Q: The target is a bacterial DUF433 domain-containing protein: MRKQETELFTPAEAAVLSRLSLKAVNNAIDKKTVTARRTRAGRLLDEPALVYLSLERQLAGDTTPEFRRRLFAEIAAEPRRRVVSVGALKVDIGESRREVMERLKQLRRAERLVTVNPEIMGGNPVFRGTRVPVHQVAELLAKGETVERLCEDYPRVSEEMIRLAPIYAAAHPLRGRPRKQPWHGWKPVATWSIPIRDLK

The starting design is an 88-residue minibinder: MVSLLVKLYEPGSDEPANLLAVVKEPIDRAIIVDDIIISLYKGYYDTILVELPEKYEDYSNEELRELAKKAIEKVFPGYKIAKIDYFR

In silico complex, binder last:
Amino acid sequence: MRKQETELFTPAEAAVLSRLSLKAVNNAIDKKTVTARRTRAGRLLDEPALVYLSLERQLAGDTTPEFRRRLFAEIAAEPRRRVVSVGALKVDIGESRREVMERLKQLRRAERLVTVNPEIMGGNPVFRGTRVPVHQVAELLAKGETVERLCEDYPRVSEEMIRLAPIYAAAHPLRGRPRKQPWHGWKPVATWSIPIRDLK
Amino acid sequence: MVSLLVKLYEPGSDEPANLLAVVKEPIDRAIIVDDIIISLYKGYYDTILVELPEKYEDYSNEELRELAKKAIEKVFPGYKIAKIDYFR
């Protein structure tokens, strides 16, 4: 029986964890080969969706969308199985689950090394204990800079921080127009507050 | 979709919550409890966003508060709701 508490992931996080492009993840949601929950803040995916998406990298082009929808449904029905069946075909999902979980460990490690503070760099993520922007380091790596060179250029940023910058930056892309919080500009229709006499 | 912006007090206190001590990681996080989504956002450690699916759109604000209270107790045991802004 599935636990009542389940973590949900953004499409950018799902893309990183499943090794797909963000476009491919959004396309899978739009074509309903994977189910996402819609919220005011965006679309969110659960762990079975991530496992399926990891397999889509291998299956796209060789399977029909209907086969892939059935595969996702089977993964979601019993997420802890190593092998799921779609008709007569058996699909081993154990390696894909292991890869997703390993990537999640790397992402969570990267997140612990980053600070977001509105008073630092306008809220842009920086490496903990520094004012060095994480996305800037990730961009330099993507352009071919070496980890060794960046360690020399940024002596207060550890090698571990530099190596983890790409996974962080991909999971948490900078938006073109920064927002302070997702509810910015929302207008409530009502407000409730705990009565003062019930304090203490 | 109905959204509740919820501010919390620490257990047994009228001081604002510090949910960072509970989640142990300064990250954005979304958790589903039954069919209710609870989201935390980095930098807002006394505040959560509680989102209820459309089947609850016709519920009264008191009924919505009770649903949120139950979901919050499962994720953050002992925390008291101080304030709710309702978005319909």
């Amino acid at each position: 029986m599935r636990k009542q508490e389940t973590e949900l992931f953004t499409p950018a996080e799902a893309a990183v964890l499943s090794r797909l492009s963000l476009k491919a993840v959004n396309n899978a949601i739009d074509k309903k080969t994977v189910t996402a929950r819609r919220t005011r803040a965006g679309r969110l995916l659960d762990e079975p969706a991530l496992v399926y998406l990891s397999l889509e990298r291998q299956l796209a082009g060789d399977t029909t969308p209907e086969f892939r929808r059935r595969l996702f449904a089977e993964i979601a029905a019993e997420p802890r199985r190593r092998v799921v069946s779609v008709g007569a075909l058996k699909v081993d999902i154990g390696e894909s689950r292991r890869e997703v979980m390993e990537r999640l460990k790397q992402l969570r490690r990267a997140e612990r090394l980053v600070t977001v503070n509105p008073e630092i760099m306008g809220g842009n993520p920086v490496f903990r204990g520094t004012r060095v922007p994480v996305h800037q380091v990730a961009e330099l790596l993507a352009k071919g800079e070496t980890v060794e060179r960046l360690c020399e250029d940024y002596p207060r940023v550890s090698e571990e921080m530099i190596r983890l910058a790409p996974i962080y930056a991909a999971a948490h892309p900078l938006r073109g127009r920064p927002r302070k919080q997702p509810w910015h500009g929302w207008k409530p229709v009502a407000t409730w507050s705990i009565p003062i006499r019930d304090l203490k | 979709m109905v959204s509740l912006l919820v501010k919390l007090y620490e257990p047994g206190s009228d001081e604002p919550a510090n949910l960072l001590a509970v989640v142990k990681e300064p990250i954005d996080r979304a958790i589903i409890v039954d069919d209710i989504i609870i989201s935390l956002y980095k930098g807002y450690y006394d505040t959560i966003l509680v989102e209820l699916p459309e089947k609850y759109e016709d519920y009264s604000n008191e009924e919505l508060r009770e649903l949120a209270k139950k979901a919050i107790e499962k994720v953050f045991p002992g925390y008291k709701i101080a304030k709710i802004d309702y978005f319909r």

How does it sit on the target?

A: Every structure and binding outcome here is predicted, not measured. Binder strand 2 pairs with the backbone of target Thr6 and Leu8, while strand 5 runs along target Val189 to Ile194. Binder Leu5, Tyr41, Tyr44 and Thr47 gather around target Trp183. Each variant mutates the parent, meaning the best binder so far.

Q: Binder Met1 and Glu51 touch target Thr39, Leu5 meets Trp183, and Ala82 pairs with Ile194. How does M1N+L5Q+E51W+A82M compare with the parent?

A: Its predicted affinity falls far short, and no reliable pose emerges. Making two hydrophobic contacts polar may contribute.

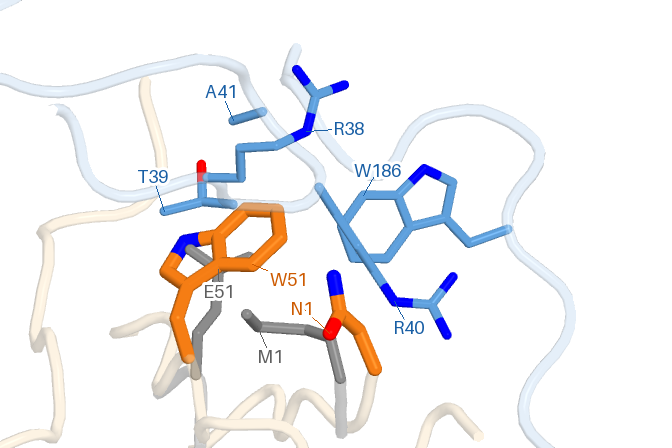
E51W and M1N on the parent's pose near target Thr39 and Arg40, with old side chains gray, new ones orange and target residues blue. Here and below, any dashes link polar atoms that lie close in one sampled model; the description keeps to bonds found in a majority of the models.

Q: On strand 5, Ala82, Lys83, Asp85 and Arg88 contact target Ile194, Thr191, Pro188 and Val189, respectively. Does A82V+K83A+D85S+R88Y bind more tightly?

A: No, predicted binding is much weaker, with no dependable placement. Shorter side chains at 83 and 85 might leave target Thr191 poorly supported.

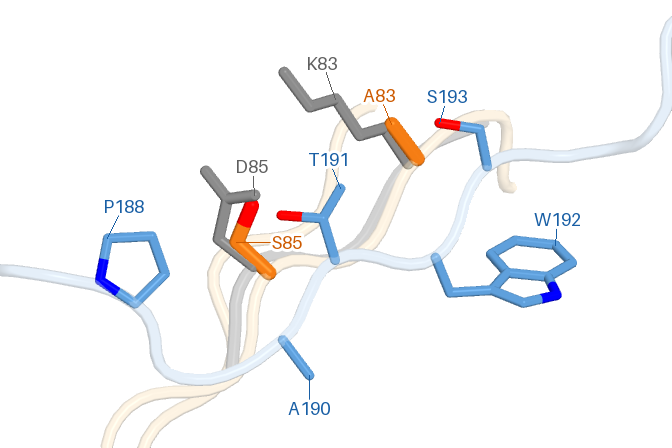
D85S and K83A on the parent's pose near target Pro188 and Thr191.

Q: Ala30 pairs with target Leu8, Lys42 and Asp85 hydrogen-bond to target Val114 and Thr191, and Tyr86 lies against target Trp192. Is A30P+K42N+D85N+Y86F an upgrade?

A: No, it is a predicted downgrade, and its pose is uncertain. Proline has no backbone NH to donate, so it could disrupt strand pairing.

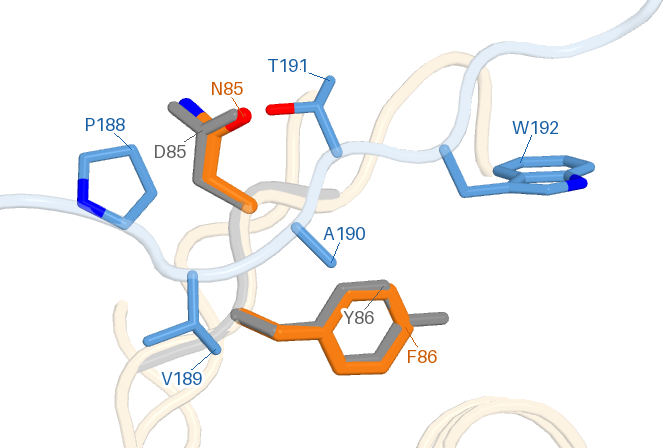
Y86F and D85N on the parent's pose near target Ala190, Thr191 and Trp192.

Q: Arg65 rests on target Trp192, and Arg88 on target Val189. How does R65Y+R88I compare?

A: It is predicted to fall short. With no trustworthy pose, the contacts cannot explain why these more hydrophobic residues fail to help.

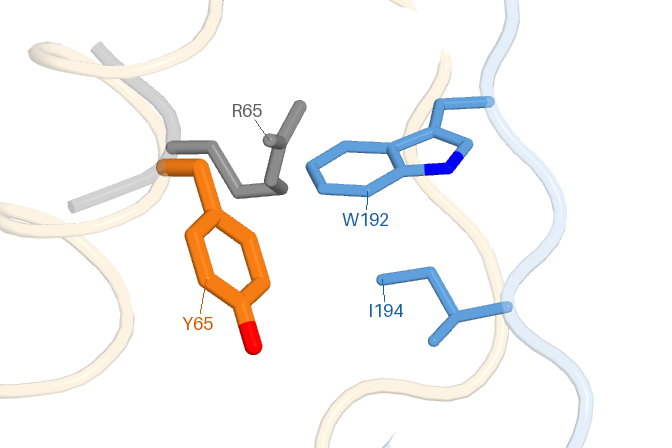
R65Y beside target Trp192 and Ile194.

Q: Lys42 bonds to the backbone of target Val114, and Phe87 covers target Trp186, Lys187 and Pro188. Does K42F+F87E tighten binding?

A: No, computed binding is far weaker and the placement unresolved. Losing the lysine's hydrogen bond, the ring's packing, or both could be responsible.

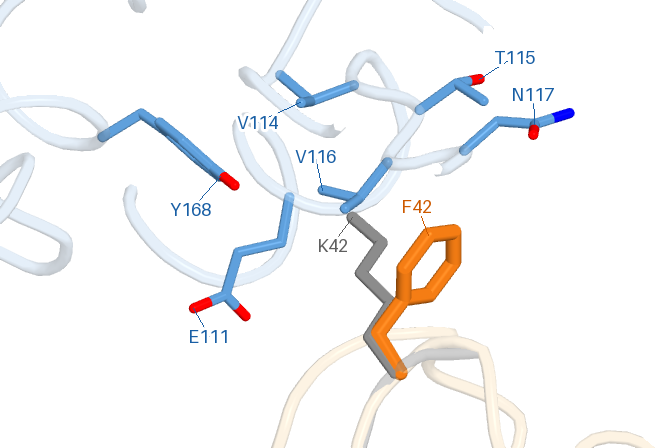
K42F on the parent's pose near target Val114 and Val116.

Q: Ile27 grazes target Arg108, Ile37 meets target Leu8 and Arg37, and Phe87 and Arg88 line target Trp186 to Val189. Is I27Y+I37N+F87A+R88V an upgrade?

A: No, it is a modelled downgrade without a clear pose. I37N and F87A both remove hydrophobic surface, a plausible cost.

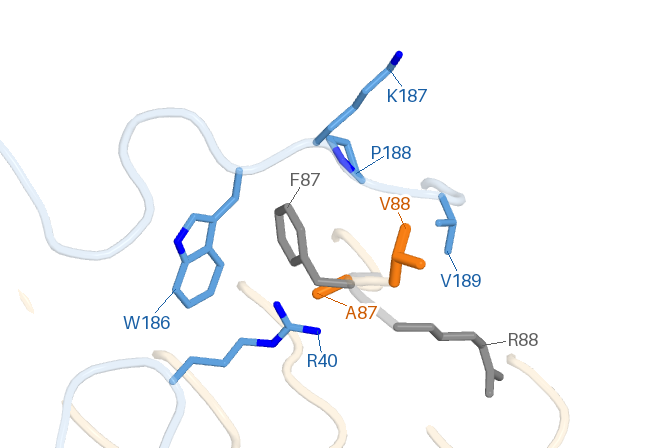
F87A and R88V on the parent's pose near target Trp186 and Val189.

Q: Leu5 sits against target Trp183, while Ile27 only brushes target Arg108 and Glu111. Where does L5Y+I27M stand?

A: Far below the parent in predicted affinity, with no settled pose. Tyrosine may crowd the group around Trp183, though its effect is not isolated.

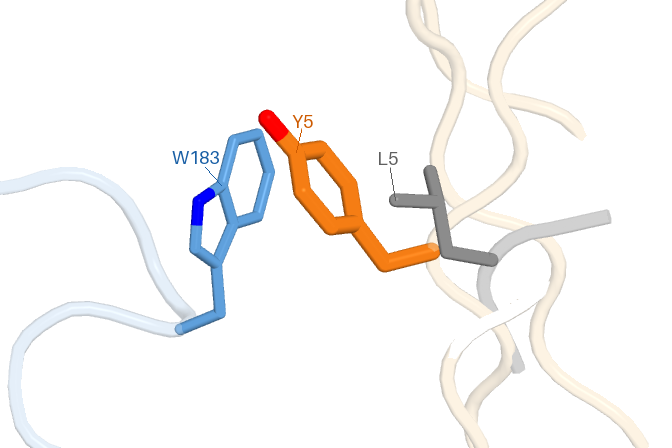
L5Y beside target Trp183.

Q: Ala30 pairs with target Leu8, and Arg65 leans on target Trp192. Does A30V+R65Y bind more tightly?

A: No, binding is expected to weaken, and the pose is unreliable. Both variants carrying R65Y lose, but branched valine might also fit poorly beside Leu8.

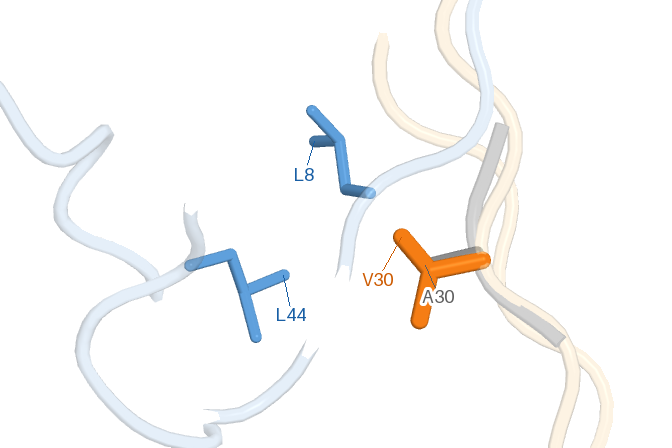
A30V near target Leu8 and Leu44.

Q: Leu5 and Ile81 touch target Trp183 and Trp192, Glu25 forms a salt bridge with target Arg112, and Lys42 bonds to target Val114. Is L5I+E25L+K42I+I81L an upgrade?

A: No, it is a computed downgrade with uncertain placement. The hydrocarbon side chains at 25 and 42 cannot make those polar bonds, which may matter.

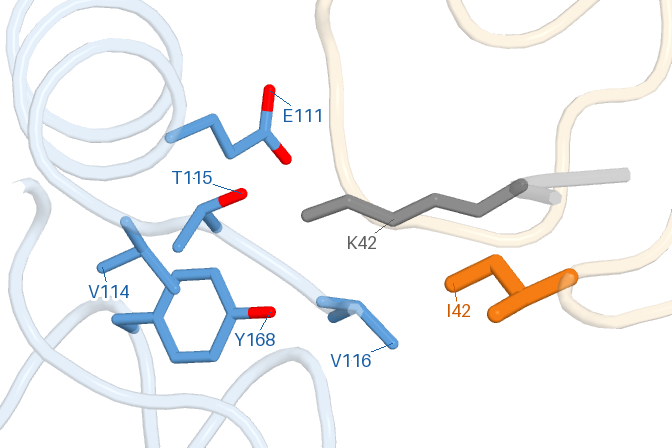
K42I near target Val114 and Val116.

Q: Ile32 pairs with target Thr6 and lies against Leu8 and Arg37, while Thr47 touches target Trp183. How does I32E+T47K compare?

A: It outperforms the parent in the prediction and replaces it. Glu32 keeps the backbone pairing and adds a salt bridge to Arg37, while Lys47 hardly reaches Trp183. Charge pairing is a likely contributor, though other contacts shift too: binder Asp28 gains a salt bridge to target Arg179, and binder Ser3 loses its hydrogen bond to target Arg40.

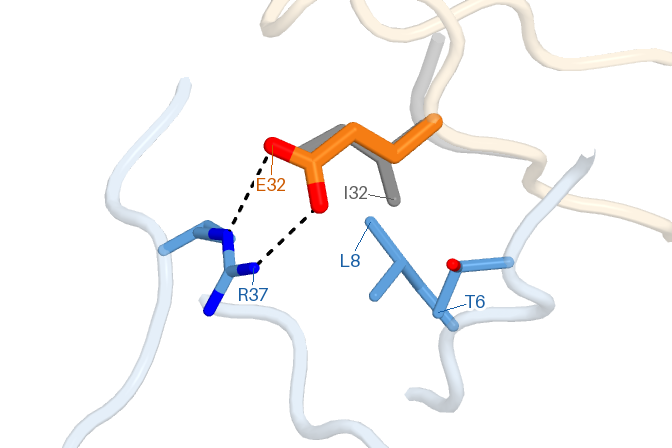
I32E near target Thr6, Leu8 and Arg37.

Q: In this parent, Ala30 and Ile31 contact target Leu8 and Glu5, while Tyr86 and Phe87 cover target Trp192 and Trp186. Does A30G+I31M+Y86F+F87T bind more tightly?

A: No, modelled binding is weaker, and the binder sits differently. Gly30 skims target Ser193, Thr87 meets target Trp183, and Met31 and Phe86 have no consistent partner. Flexible glycine and the lost ring at 87 may loosen both pairing strands.

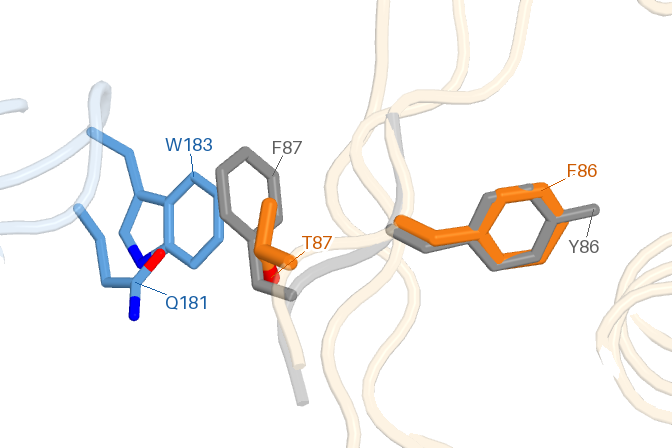
F87T and Y86F near target Gln181 and Trp183, with the parent laid onto the variant's pose.

Q: Tyr41 touches target Pro182 and Trp183, Lys83 target Thr191 and Ser193, Tyr86 target Ala190 and Trp192, and Phe87 target Arg40 and Trp186 to Pro188. Is Y41F+K83E+Y86F+F87D an upgrade?

A: Yes, it is a predicted upgrade, and all four mutations carry forward. Phe41 adds contact with target Ala41, Glu83 stays on Thr191, and Phe86 keeps the tyrosine's contacts. Asp87 still touches Trp186 and forms a salt bridge with Arg40. That bridge may help, and both tyrosine hydroxyls seem dispensable, but no single mutation can take the credit.

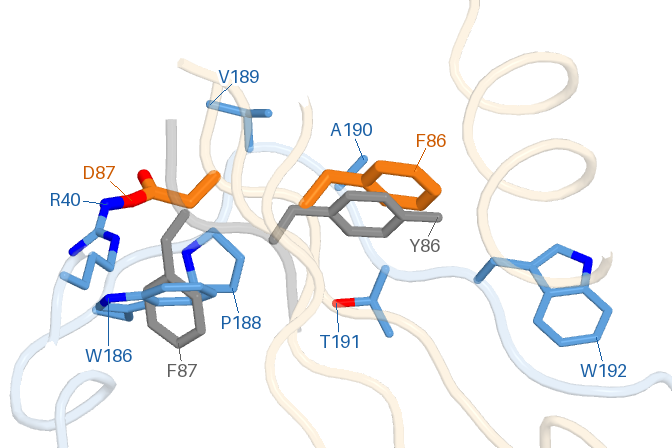
Y86F and F87D near target Arg40, Trp186 and Trp192.

Q: Asp85 touches target Pro188 and hydrogen-bonds to Thr191, and Asp87 now bridges to target Arg40. How does D85N+D87F compare?

A: Its computed affinity falls short. Asn85 keeps both contacts, and Phe87 trades the salt bridge for broader packing. Removing two negative charges may be costly, as may the loss of binder Ser3 and Leu5 contacts with target Trp186.

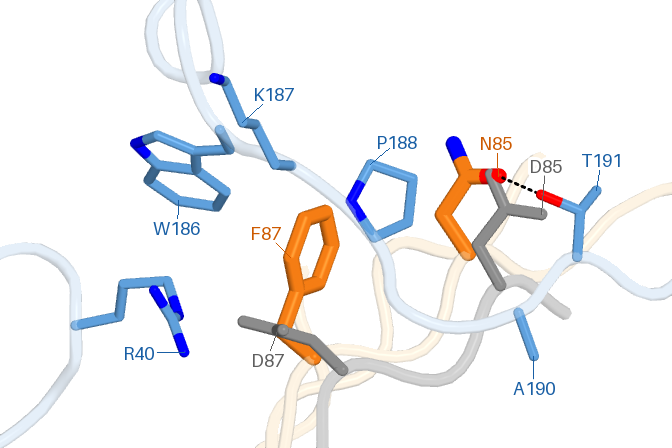
D87F and D85N near target Arg40, Trp186 and Thr191.

Q: Binder Ser39 has no regular partner, while Asp87 contacts target Arg40 and Trp186. Does S39Y+D87F bind more tightly?

A: No, predicted binding is far weaker. The Arg40 salt bridge cannot form, but without a credible pose the contacts do not explain so large a drop.

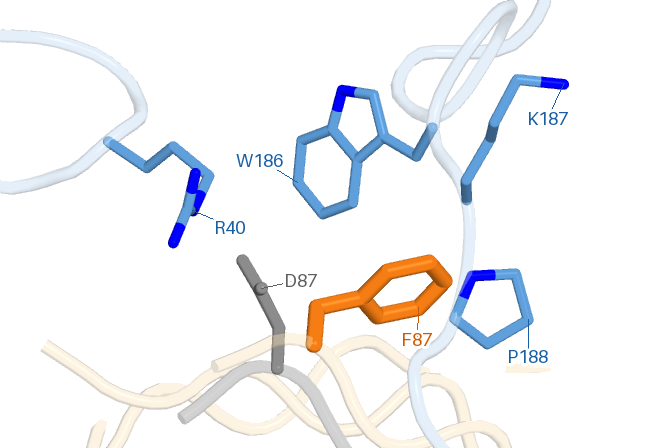
D87F near target Arg40, Trp186 and Pro188.

Q: Arg29 bridges to target Glu7 but lies near target Arg108, Val33 and Lys74 graze target Gln4 and Glu5, and Asp87 holds target Arg40. Is R29P+V33E+K74R+D87Y an upgrade?

A: No, it is a modelled downgrade in another pose. Pro29 meets target Ser193, Glu33 has no stable partner, Arg74 bridges to target Asp198, and Tyr87 lies on the target's Trp183 loop. Proline may unsettle strand 2, besides removing the Glu7 bridge.

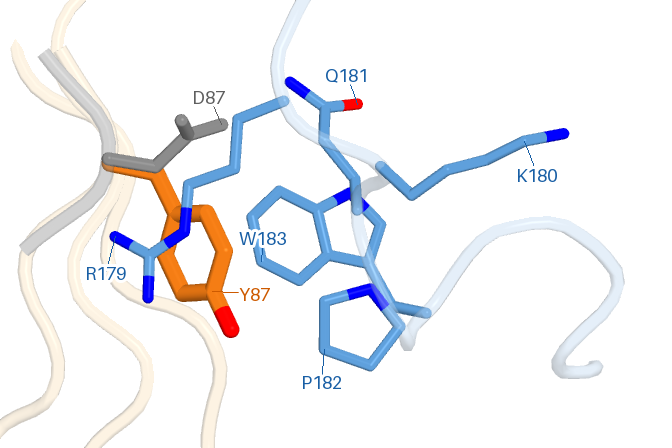
D87Y near target Arg179, Pro182 and Trp183, with the parent laid onto the variant's pose.

Q: Glu25 bridges to target Arg112 and Glu32 to target Arg2 and Arg37, while Ala82 and Ile84 pair with target Ile194 and Trp192. How does E25Q+E32D+A82L+I84G compare?

A: It is predicted to fall far short, with no convincing placement. Glycine may destabilize strand 5, and the shorter aspartate may reach the arginines less well.

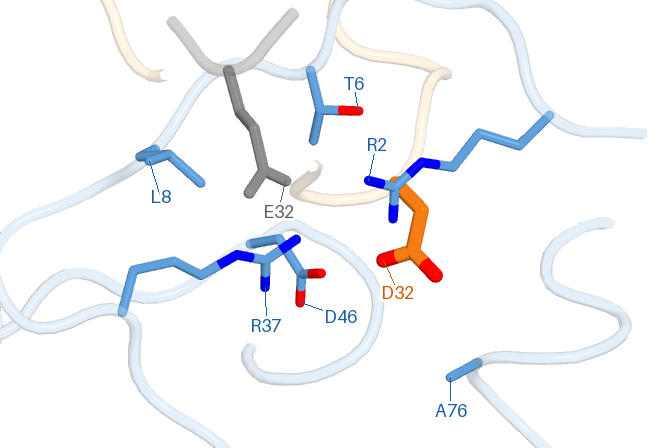
E32D on the parent's pose near target Arg2, Leu8 and Arg37.

Q: Glu25 contacts target Glu111 and Arg112, Ala30 and Ile37 share target Leu8, and Glu83 touches target Thr191. Does E25Q+A30F+I37S+E83H tighten binding?

A: No, computed binding weakens and the binder shifts. Phe30 and Ser37 merely brush target Ser193 and Trp192, and Gln25 and His83 lack lasting contacts. The Leu8 patch may tolerate neither a bulky ring at 30 nor a small polar residue at 37.

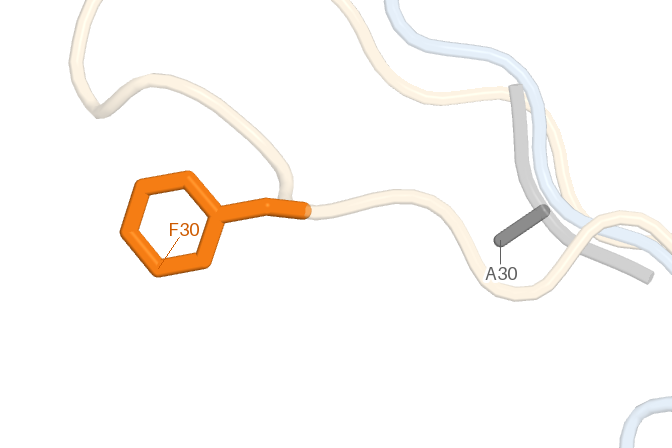
A30F with the parent laid onto the variant's pose and no target residue close enough to draw.

Q: In the parent, Ser39, Lys42 and Leu52 make no persistent contact, and Asp87 meets target Arg40 and Trp186. Is S39Y+K42N+L52I+D87F an upgrade?

A: Yes, it is a large predicted upgrade and becomes the parent. Tyr39 reaches target Ala41 and Leu44, Phe87 spreads over target Arg40, Trp186, Lys187 and Pro188, and binder Met1 gains a backbone hydrogen bond to Arg40. Broader packing may help, yet S39Y+D87F alone fares far worse on the same parent. The difference lies in K42N, L52I or both. Neither new residue steadily touches the target, so their effect is presumably indirect.

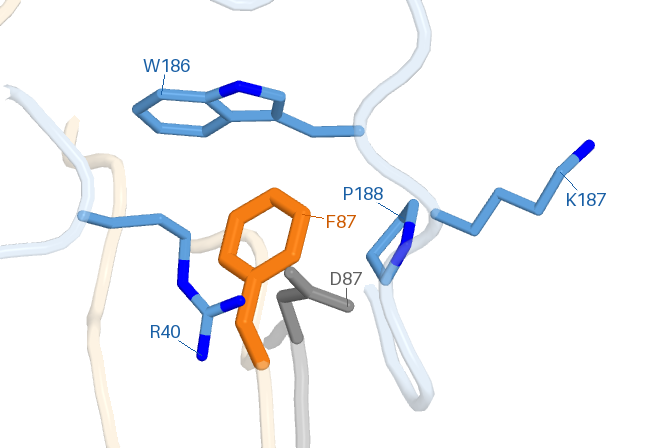
D87F among target Arg40, Trp186, Lys187 and Pro188.

Q: Which design is best overall?

A: The one carrying I32E+S39Y+Y41F+K42N+T47K+L52I+K83E+Y86F, with position 87 back to phenylalanine. It is predicted to bind far better than the start, with a confidently modelled interface: MVSLLVKLYEPGSDEPANLLAVVKEPIDRAIEVDDIIIYLFNGYYDKILVEIPEKYEDYSNEELRELAKKAIEKVFPGYKIAEIDFFR

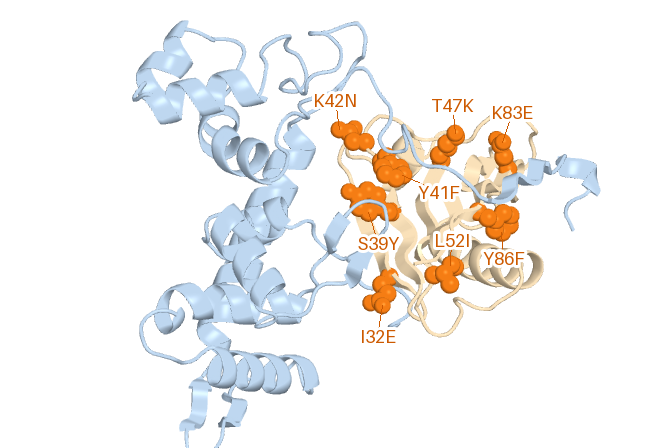
The final complex, with the target pale blue, the binder pale orange and side chains that differ from the start as orange spheres.

Q: What does this target want from a binder?

A: The predictions favor two intact strand pairings: binder Ala30 and Glu32 with target Leu8 and Thr6, and binder Ala82, Ile84 and Phe86 along target Val189 to Ile194. Around the first, they favor small alanine at 30, glutamate at 32 facing target Arg37, and hydrophobic isoleucine at 37. Binder Leu5, Phe41 and Tyr44 supply a nonpolar surface for target Trp183.

Position 87 depends on context. Aspartate can pair with target Arg40, while restoring phenylalanine wins only alongside Tyr39, Asn42 and Ile52. The predictions disfavor variants with proline or glycine in the pairing strands, larger residues at 30, polar residues at 37, or replacements for Leu5 or Arg65. Each such mutation comes with others, so these cautions remain inferences.